Researcher: Which surface of the target does this antibody Fv cover?

Modeller: It lies along the N-terminal helix of tRNA-specific adenosine deaminase from Enterobacterales, reaching a nearby strand and a helix near the C-terminus. All structures and binding effects here are computed, not measured.

Researcher: The target sequence is: MNNDIYWMKYTLKIAMLAKNSGEIPVGAVIIKNNKIISYGYNNSIKKNDPTAHAEIIALRKAGKYLKNYRLLNTTMYVTLEPCLMCFGAIVISRISRLVFGTYNKKYNKKYNKIGMFINLLKIYNINHKLKVRPGILIKESKNIIKNFFSVKRKKK

The starting antibody is: VH: QVQLVQSGAEVKKPGASVKVSCKVSGYISSTYDLHWVRQAPGKGLEWMGGFEAYSEKFIYAQKFQGRVTMTEDTSTDTAYMELSSLRSEDTAVYYCATIDFGKLLLNAFDPWGQGTLVTVSS VL: QSVVTQPPSVSAAPGQKVTISCSGSSSDFDPYLFSWYQQLPGTAPKLLIYDNDKRPSGIPDRFSGSKSGTSATLGITGLQTGDEADYYCGTVDADTDEYVFGGGTKLTVL

Here is the predicted structure of the unmutated complex.
């Protein structure tokens, strides 16, 4: 449990790499046995790839690292609630646990306070043993995204 | 090449305050967090605090909470650390150091400034 | 008193290998990522190792790091007289969110 705050702070720093590249600042980190297996940050604009989300990049790298398309006994940390595309990818990947920071405002009204991801797991009765812990460093995760969309960026 | 250049040595009396500066150059973008670490003569390294970019807040070691204030002037790329109510045990070399996100140094400090000796004596 | 401990000194002859340990002061302290710093006399610290076992650009591969259990280790092979320095481990205390350093290890090359 204390580990989730530690790794989410690390993931927030990864998200800053996307911000500094002009991408929506979302980071993802995959942990196994307290080791970093992979990381990813949003790279859709730079790669001209609408699927190059932090989660997808992290999942692909983790599969290569583990030499296995099933990512058993791993935890994914992500700064923003995964979108519908990434939901499917995460479920298929067989990760054991998902920890995310802030909710995706695009879906908040539709899915009430527990958000889209948990609602979709329940609705489809997916018996993959995926545990979800939302809201870790929620203020910090929300703030990094809010600051990216500010019209006034400080110049250096 | 990134450089951190600090202000010169200072001598202060007990009860006074000191403000050390650290000018940062050579970064292409704001991809770093600046922190302060001190070292008393013959002693080890002691973290004091620093900037946390994703929260946009300065964080301080509990030991210095209430006596230390850190600021940054983005127009001059200069960071400041001010320590108040000085005591003789505050005699130390004060370093600025960065966490460089571009190098994926997310929990480690590189580079360091040259250090600023602050002597507190009556 | 540091939450991580290092031996106060180590020594070895030129060309030999030395290791320096860094471990939690209590059984409850288990940091995840360690860094290592070299401080030559009269100079600022220099990063040798980050994320337990990674070297920044410009650090020769005779410097290595590892972590096993709650203990981190810095290894130095092919000792040179210029390696005589103080060595510090660093980590983040997950309970306080503070950066913490070990007390330092003085390496003497004899």
């Amino acid at each position: 449990m204390n580990n989730d705050i530690y790794w989410m702070k690390y993931t927030l720093k990864i998200a800053m790499l996307a911000k500094n590249s002009g991408e929506i600042p979302v980071g993802a980190v995959i942990i196994k046995n307290n080791k970093i297996i992979s990381y990813g940050y949003n790279n859709s604009i730079k790669k001209n790839d609408p699927t190059a989300h932090a989660e997808i990049i992290a999942l692909r790298k983790a599969g290569k690292y583990l030499k296995n398309y099933r990512l058993l006994n791993t935890t994914m940390y992500v700064t923003l609630e995964p979108c519908l595309m990434c939901f499917g990818a995460i479920v298929i990947s067989r990760i054991s646990r998902l920890v995310f920071g802030t909710y995706n405002k695009k879906y908040n009204k539709k899915y009430n306070k527990i958000g889209m991801f948990i609602n979709l797991l329940k609705i489809y009765n997916i018996n993959h043993k995926l545990k979800v812990r939302p809201g870790i460093l929620i203020k910090e995760s929300k703030n990094i995204i809010k600051n990216f969309f500010s019209v006034k960026r400080k110049k250096k | 090449q990134v450089q951190l250049v600090q202000s010169g040595a200072e001598v202060k009396k007990p009860g006074a305050s000191v403000k050390v500066s650290c000018k940062v150059s050579g970064y292409i973008s704001s991809t770093y967090d600046l922190h302060w670490v001190r070292q008393a003569p013959g002693k080890g390294l002691e973290w004091m605090g620093g900037f946390e970019a994703y929260s946009e807040k300065f964080i301080y070691a509990q030991k210095f909470q209430g006596r230390v204030t850190m600021t940054e002037d983005t127009s001059t790329d200069t960071a400041y650390m001010e320590l108040s109510s000085l005591r003789s045990e505050d005699t130390a070399v004060y370093y600025c150091a960065t966490i460089d996100f571009g190098k994926l140094l997310l929990n480690a400090f590189d580079p360091w400034g040259q250090g600023t000796l602050v002597t507190v004596s009556s | 008193q540091s939450v991580v401990t290092q031996p106060p000194s180590v020594s070895a002859a030129p060309g030999q290998k030395v290791t320096i340990s860094c471990s939690g002061s209590s059984s409850d302290f288990d940091p995840y990522l360690f860094s290592w710093y070299q401080q030559l006399p009269g100079t600022a610290p220099k990063l040798l190792i980050y994320d337990n076992d990674k070297r920044p650009s410009g650090i020769p591969d005779r410097f290595s790091g590892s972590k096993s259990g709650t203990s981190a280790t810095l290894g130095i092979t092919g000792l040179q007289t210029g390696d005589e320095a103080d060595y510090y481990c660093g980590t983040v205390d997950a309970d306080t969110d503070e950066y913490v350093f070990g007390g330092g290890t003085k390496l003497t090359v004899l």

Modeller: Numbering is sequential along each chain. Antibody residues carry HC for heavy chain or LC for light chain; unprefixed residues are the target's.

Researcher: What does LC F34V do in CDR-L1?

Modeller: The modelled interaction gets stronger, and the mutation is kept. Neither side chain touches the target steadily, though HC L104 gains contact with L17. The smaller residue may help indirectly, by letting nearby loops settle differently.

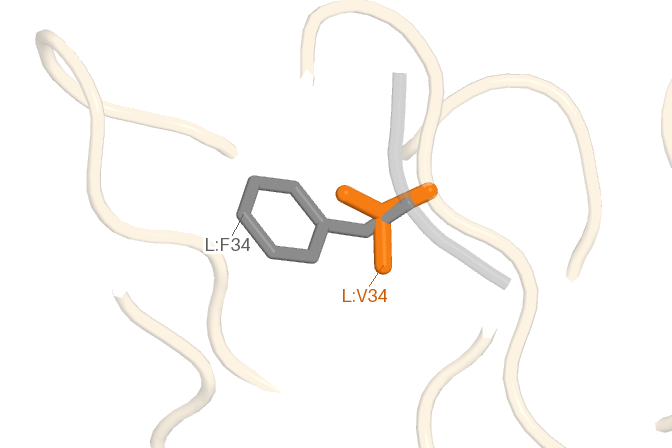
LC F34V is shown with the old side chain gray and the new one orange; target residues, blue in close-ups, are too distant to appear. Dashes in these pictures mark polar contacts in a single prediction; the discussion ignores those that don't recur across predictions.

Researcher: And HC L106N, in CDR-H3?

Modeller: Predicted binding becomes far weaker. The leucine rests against Y10, K13 and I14, with a backbone hydrogen bond to K13. This candidate cannot be placed reliably, so I can only infer that a polar amide suits that greasy patch poorly.

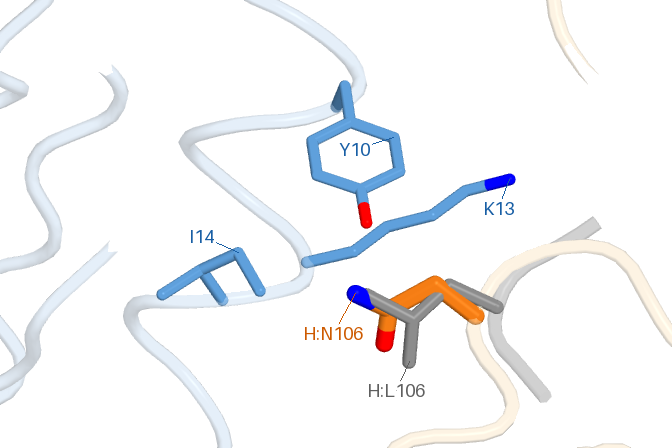
HC L106N is shown with target Y10, K13 and I14.

Researcher: How does LC L33P fare?

Modeller: It greatly weakens the modelled interaction. Leucine contacts W7, Y10 and I36 and makes a backbone hydrogen bond to Y6. Proline only leans on Y6, while LC Y32 loses N3 and W7. Proline lacks a backbone NH and restricts loop shape, either of which could explain the loss.

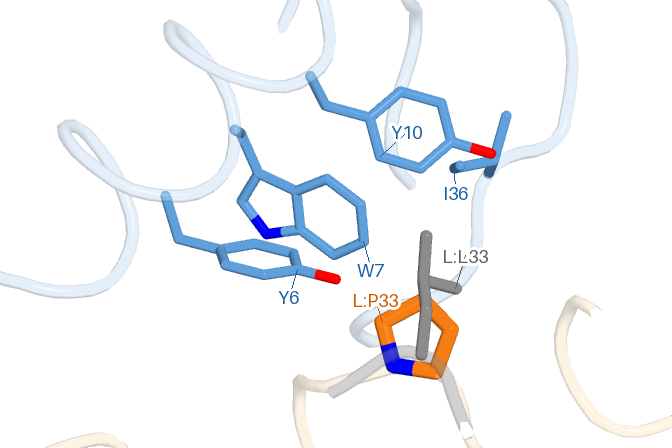
LC L33P is shown with target Y6, W7, Y10 and I36.

Researcher: What about HC F51Y, in CDR-H2?

Modeller: Predicted strength is essentially unchanged, so phenylalanine stays. Neither ring makes lasting contact with the target. Elsewhere, LC D30 loses a hydrogen bond to N34 at no evident cost.

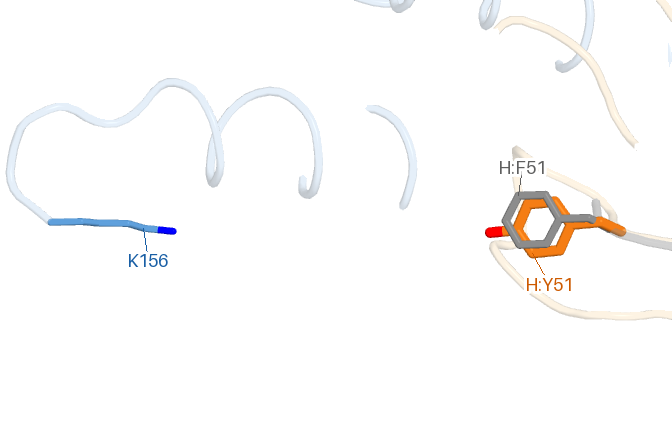
HC F51Y is shown with target K156.

Researcher: What happens with HC L106A?

Modeller: The modelled interaction is much weaker, with no dependable bound structure. Alanine is nonpolar but probably too short to span Y10, K13 and I14 as leucine does. Together with asparagine, it suggests that this position needs hydrophobic bulk.

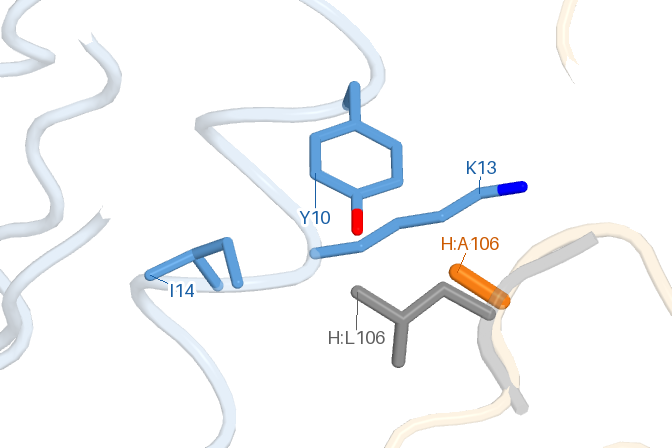
HC L106A is laid onto the earlier design's pose beside target Y10, K13 and I14.

Researcher: And LC L33Y?

Modeller: Binding is predicted to weaken. Tyrosine retains leucine's contacts and adds a hydrogen bond to the I36 backbone. However, HC N107 loses its bond to Y6, and LC D97 stops resting against K9. The larger ring may fit locally while displacing other parts of the interface.

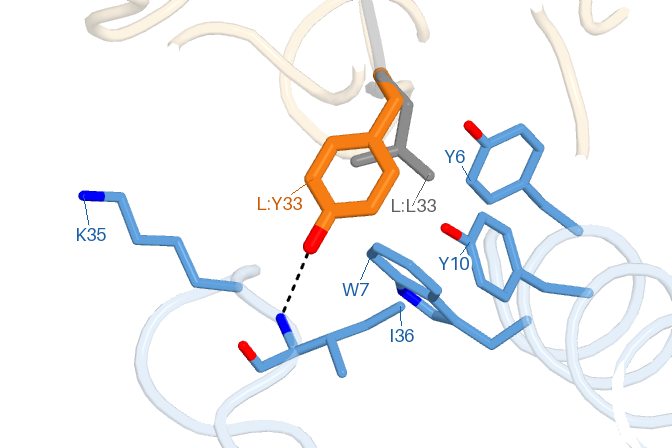
LC L33Y is shown with target Y6, W7, Y10, K35 and I36.

Researcher: What comes of LC Y99F, in CDR-L3?

Modeller: The modelled interaction holds level, and tyrosine is retained. Removing the hydroxyl removes a hydrogen bond to K13 and leaves no persistent contact, so that bond seems to contribute little.

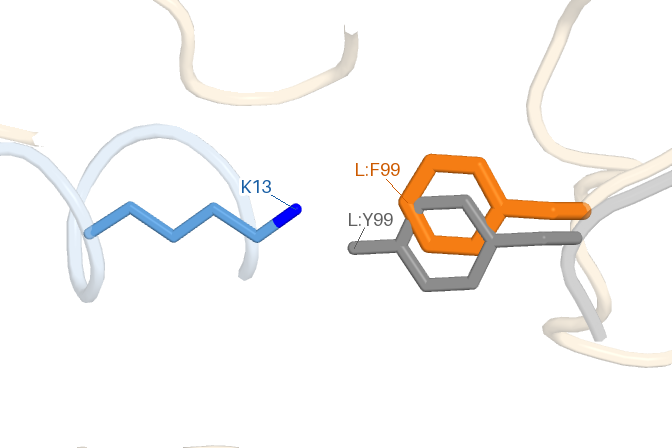
LC Y99F is shown with target K13.

Researcher: How about HC N107D?

Modeller: That gives a weaker predicted interaction. Asparagine hydrogen-bonds to Y6 and K13; aspartate keeps the Y6 bond and forms a salt bridge with K13. Elsewhere, contacts with L17, N34 and K9 drop away. Stripping water from the new charge may cost more than the bridge repays.

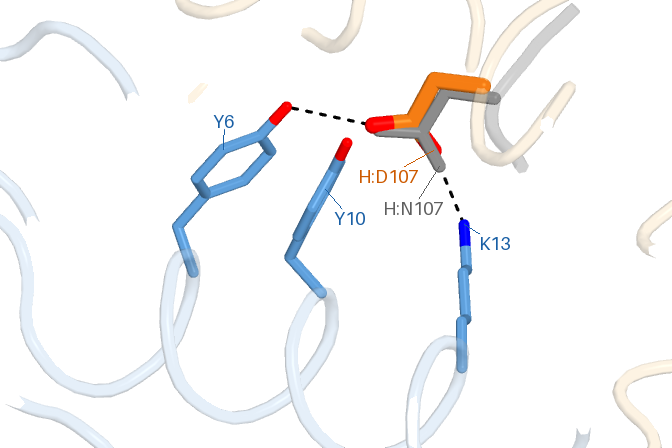
HC N107D is shown with target Y6, Y10 and K13.

Researcher: What does LC D97E do?

Modeller: Computed strength stays about the same, and it is not adopted. Both acids form a salt bridge with K9, whose flexible side chain probably accommodates either length. Contacts shift around N3, Y6 and W7 without a clear net effect.

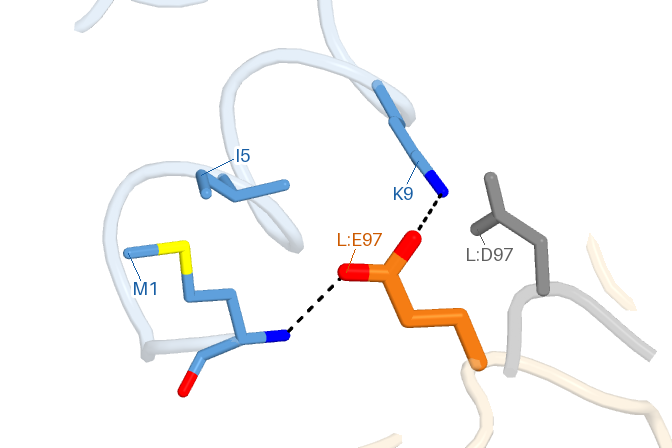
LC D97E is shown with target M1, I5 and K9.

Researcher: And LC D30G?

Modeller: There is no real change in predicted binding. Glycine gives up the hydrogen bond to N34, and contacts with L17, W7 and Y10 lapse elsewhere, apparently at little cost. The best design so far still carries only LC F34V.

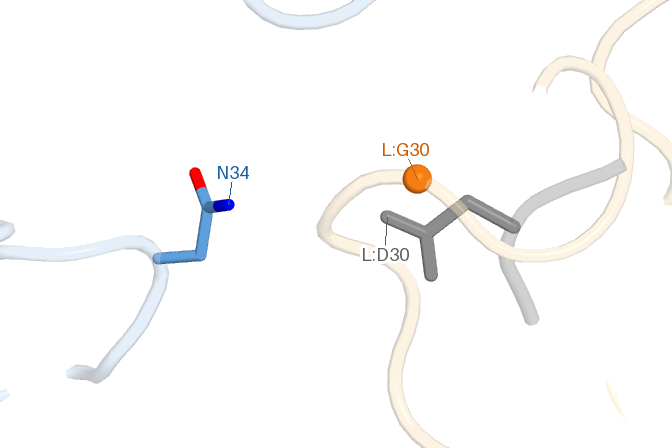
LC D30G is shown with target N34.

Researcher: What about HC K103R, in CDR-H3?

Modeller: It strengthens the modelled interaction and is carried forward. Neither lysine nor arginine engages the target steadily. HC F101 gains contact with L17, which hints at a loop adjustment, but the contacts do not establish the cause.

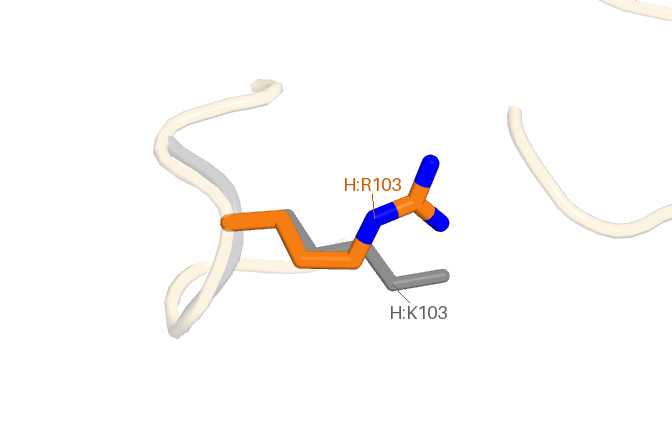
HC K103R is shown with no target residue near enough to draw.

Researcher: How does LC P31T fare?

Modeller: The candidate roughly matches the best design so far in predicted strength and is set aside. Proline only grazes Y6, whereas threonine hydrogen-bonds to N3 and lies against N3, Y6 and W7. Neighbouring LC Y32 loses N3 and W7, so the loop may simply be trading contacts.

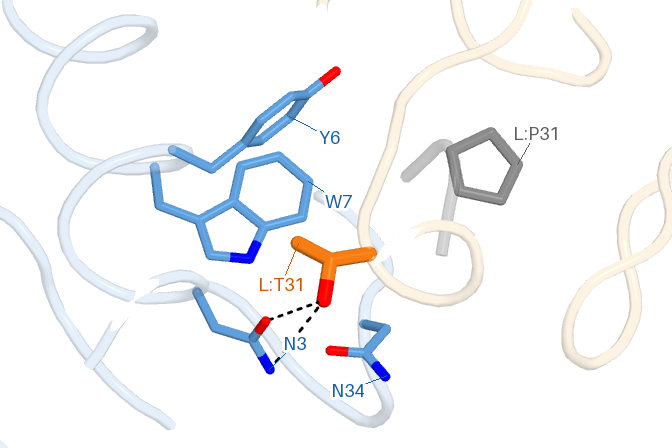
LC P31T is shown with the old binder laid onto the new pose, beside target N3, Y6, W7 and N34.

Researcher: What does LC L33Y do with HC K103R present?

Modeller: Here the modelled interaction gets far weaker. Tyrosine again keeps leucine's contacts and bonds to the I36 backbone, but LC D30, LC A94 and LC D95 lose N34, Y6 and N2 respectively. In both backgrounds, the extra bulk seems to disturb other contacts.

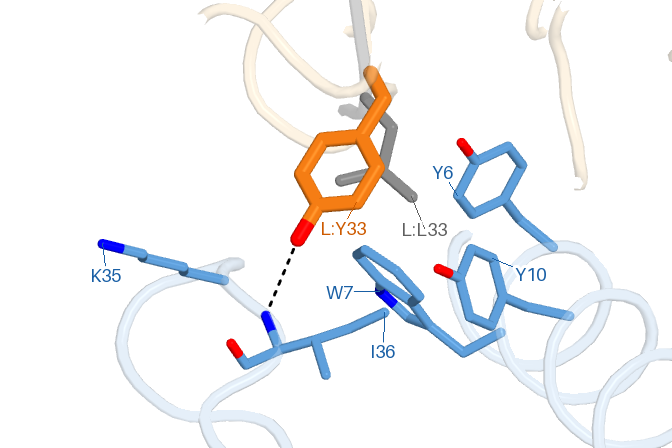
LC L33Y is shown with target Y6, W7, Y10, K35 and I36.

Researcher: And LC Y32M?

Modeller: Predicted binding is comparable, so tyrosine remains. Its ring touches N3, Y6 and W7, while methionine reaches only Y6 and LC P31 picks up N3. An aromatic ring appears optional here.

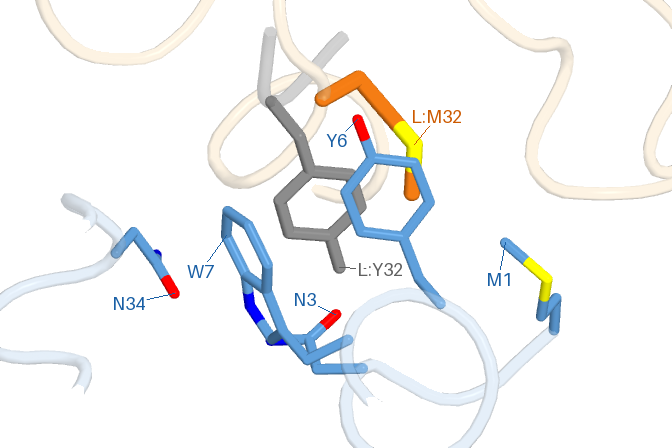
LC Y32M is shown with target M1, N3, Y6, W7 and N34.

Researcher: What happens with HC N107F?

Modeller: A stronger modelled interaction results, and the mutation is kept. Hydrogen bonds to Y6 and K13 give way to a ring nestled among Y6, K9, Y10 and K13. Tyrosine rings and the carbon stems of lysines offer nonpolar surface, which could explain why phenylalanine helps where aspartate hurts.

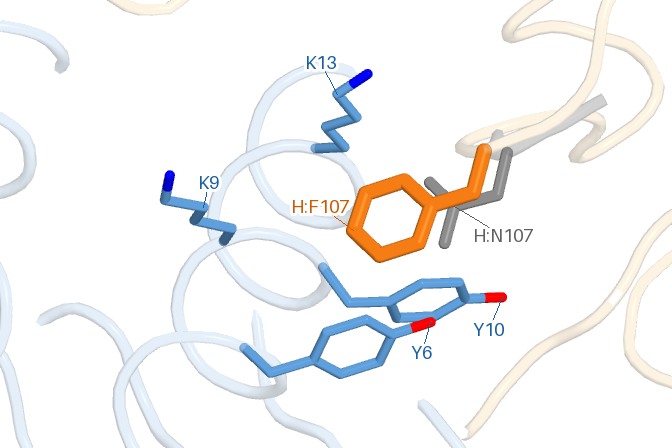
HC N107F is shown with target Y6, K9, Y10 and K13.

Researcher: How about LC D95E?

Modeller: It leaves predicted strength much as it was, and aspartate stays. Glutamate loses the hydrogen bond to N2 and finds no stable replacement, suggesting that this bond is dispensable.

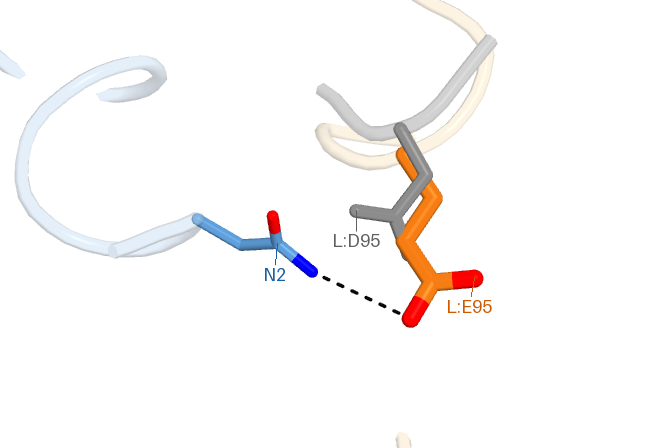
LC D95E is shown with target N2.

Researcher: Which design is best overall?

Modeller: The one with LC F34V + HC K103R + HC N107F. Its modelled interaction is far stronger than the starting design's, and its interface is predicted with confidence.

Its sequence is: VH: QVQLVQSGAEVKKPGASVKVSCKVSGYISSTYDLHWVRQAPGKGLEWMGGFEAYSEKFIYAQKFQGRVTMTEDTSTDTAYMELSSLRSEDTAVYYCATIDFGRLLLFAFDPWGQGTLVTVSS VL: QSVVTQPPSVSAAPGQKVTISCSGSSSDFDPYLVSWYQQLPGTAPKLLIYDNDKRPSGIPDRFSGSKSGTSATLGITGLQTGDEADYYCGTVDADTDEYVFGGGTKLTVL

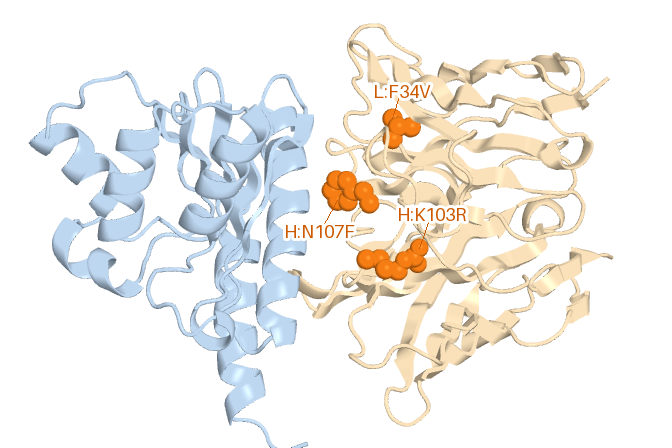
The whole final complex is shown with the target pale blue, the antibody pale orange and the mutated side chains as orange spheres.

Researcher: What does this target want from a binder?

Modeller: The predictions favor well-fitted hydrophobic side chains along its first helix: leucine at HC 106 against Y10, K13 and I14, phenylalanine at HC 107 among the tyrosines and lysines, and leucine at LC 33 against W7, Y10 and I36. HC Y54 and HC F101 add aromatic cover around K13 and M16, though no candidate tests them. Valine at LC 34 and arginine at HC 103 appear to help indirectly.

The hydrogen bonds from LC D30, LC D95 and LC Y99 each look expendable, and either acid serves at LC 97. The predictions disfavor a small or polar residue at HC 106, a negative charge at HC 107, and proline or tyrosine at LC 33, even where the mutation adds a hydrogen bond or salt bridge.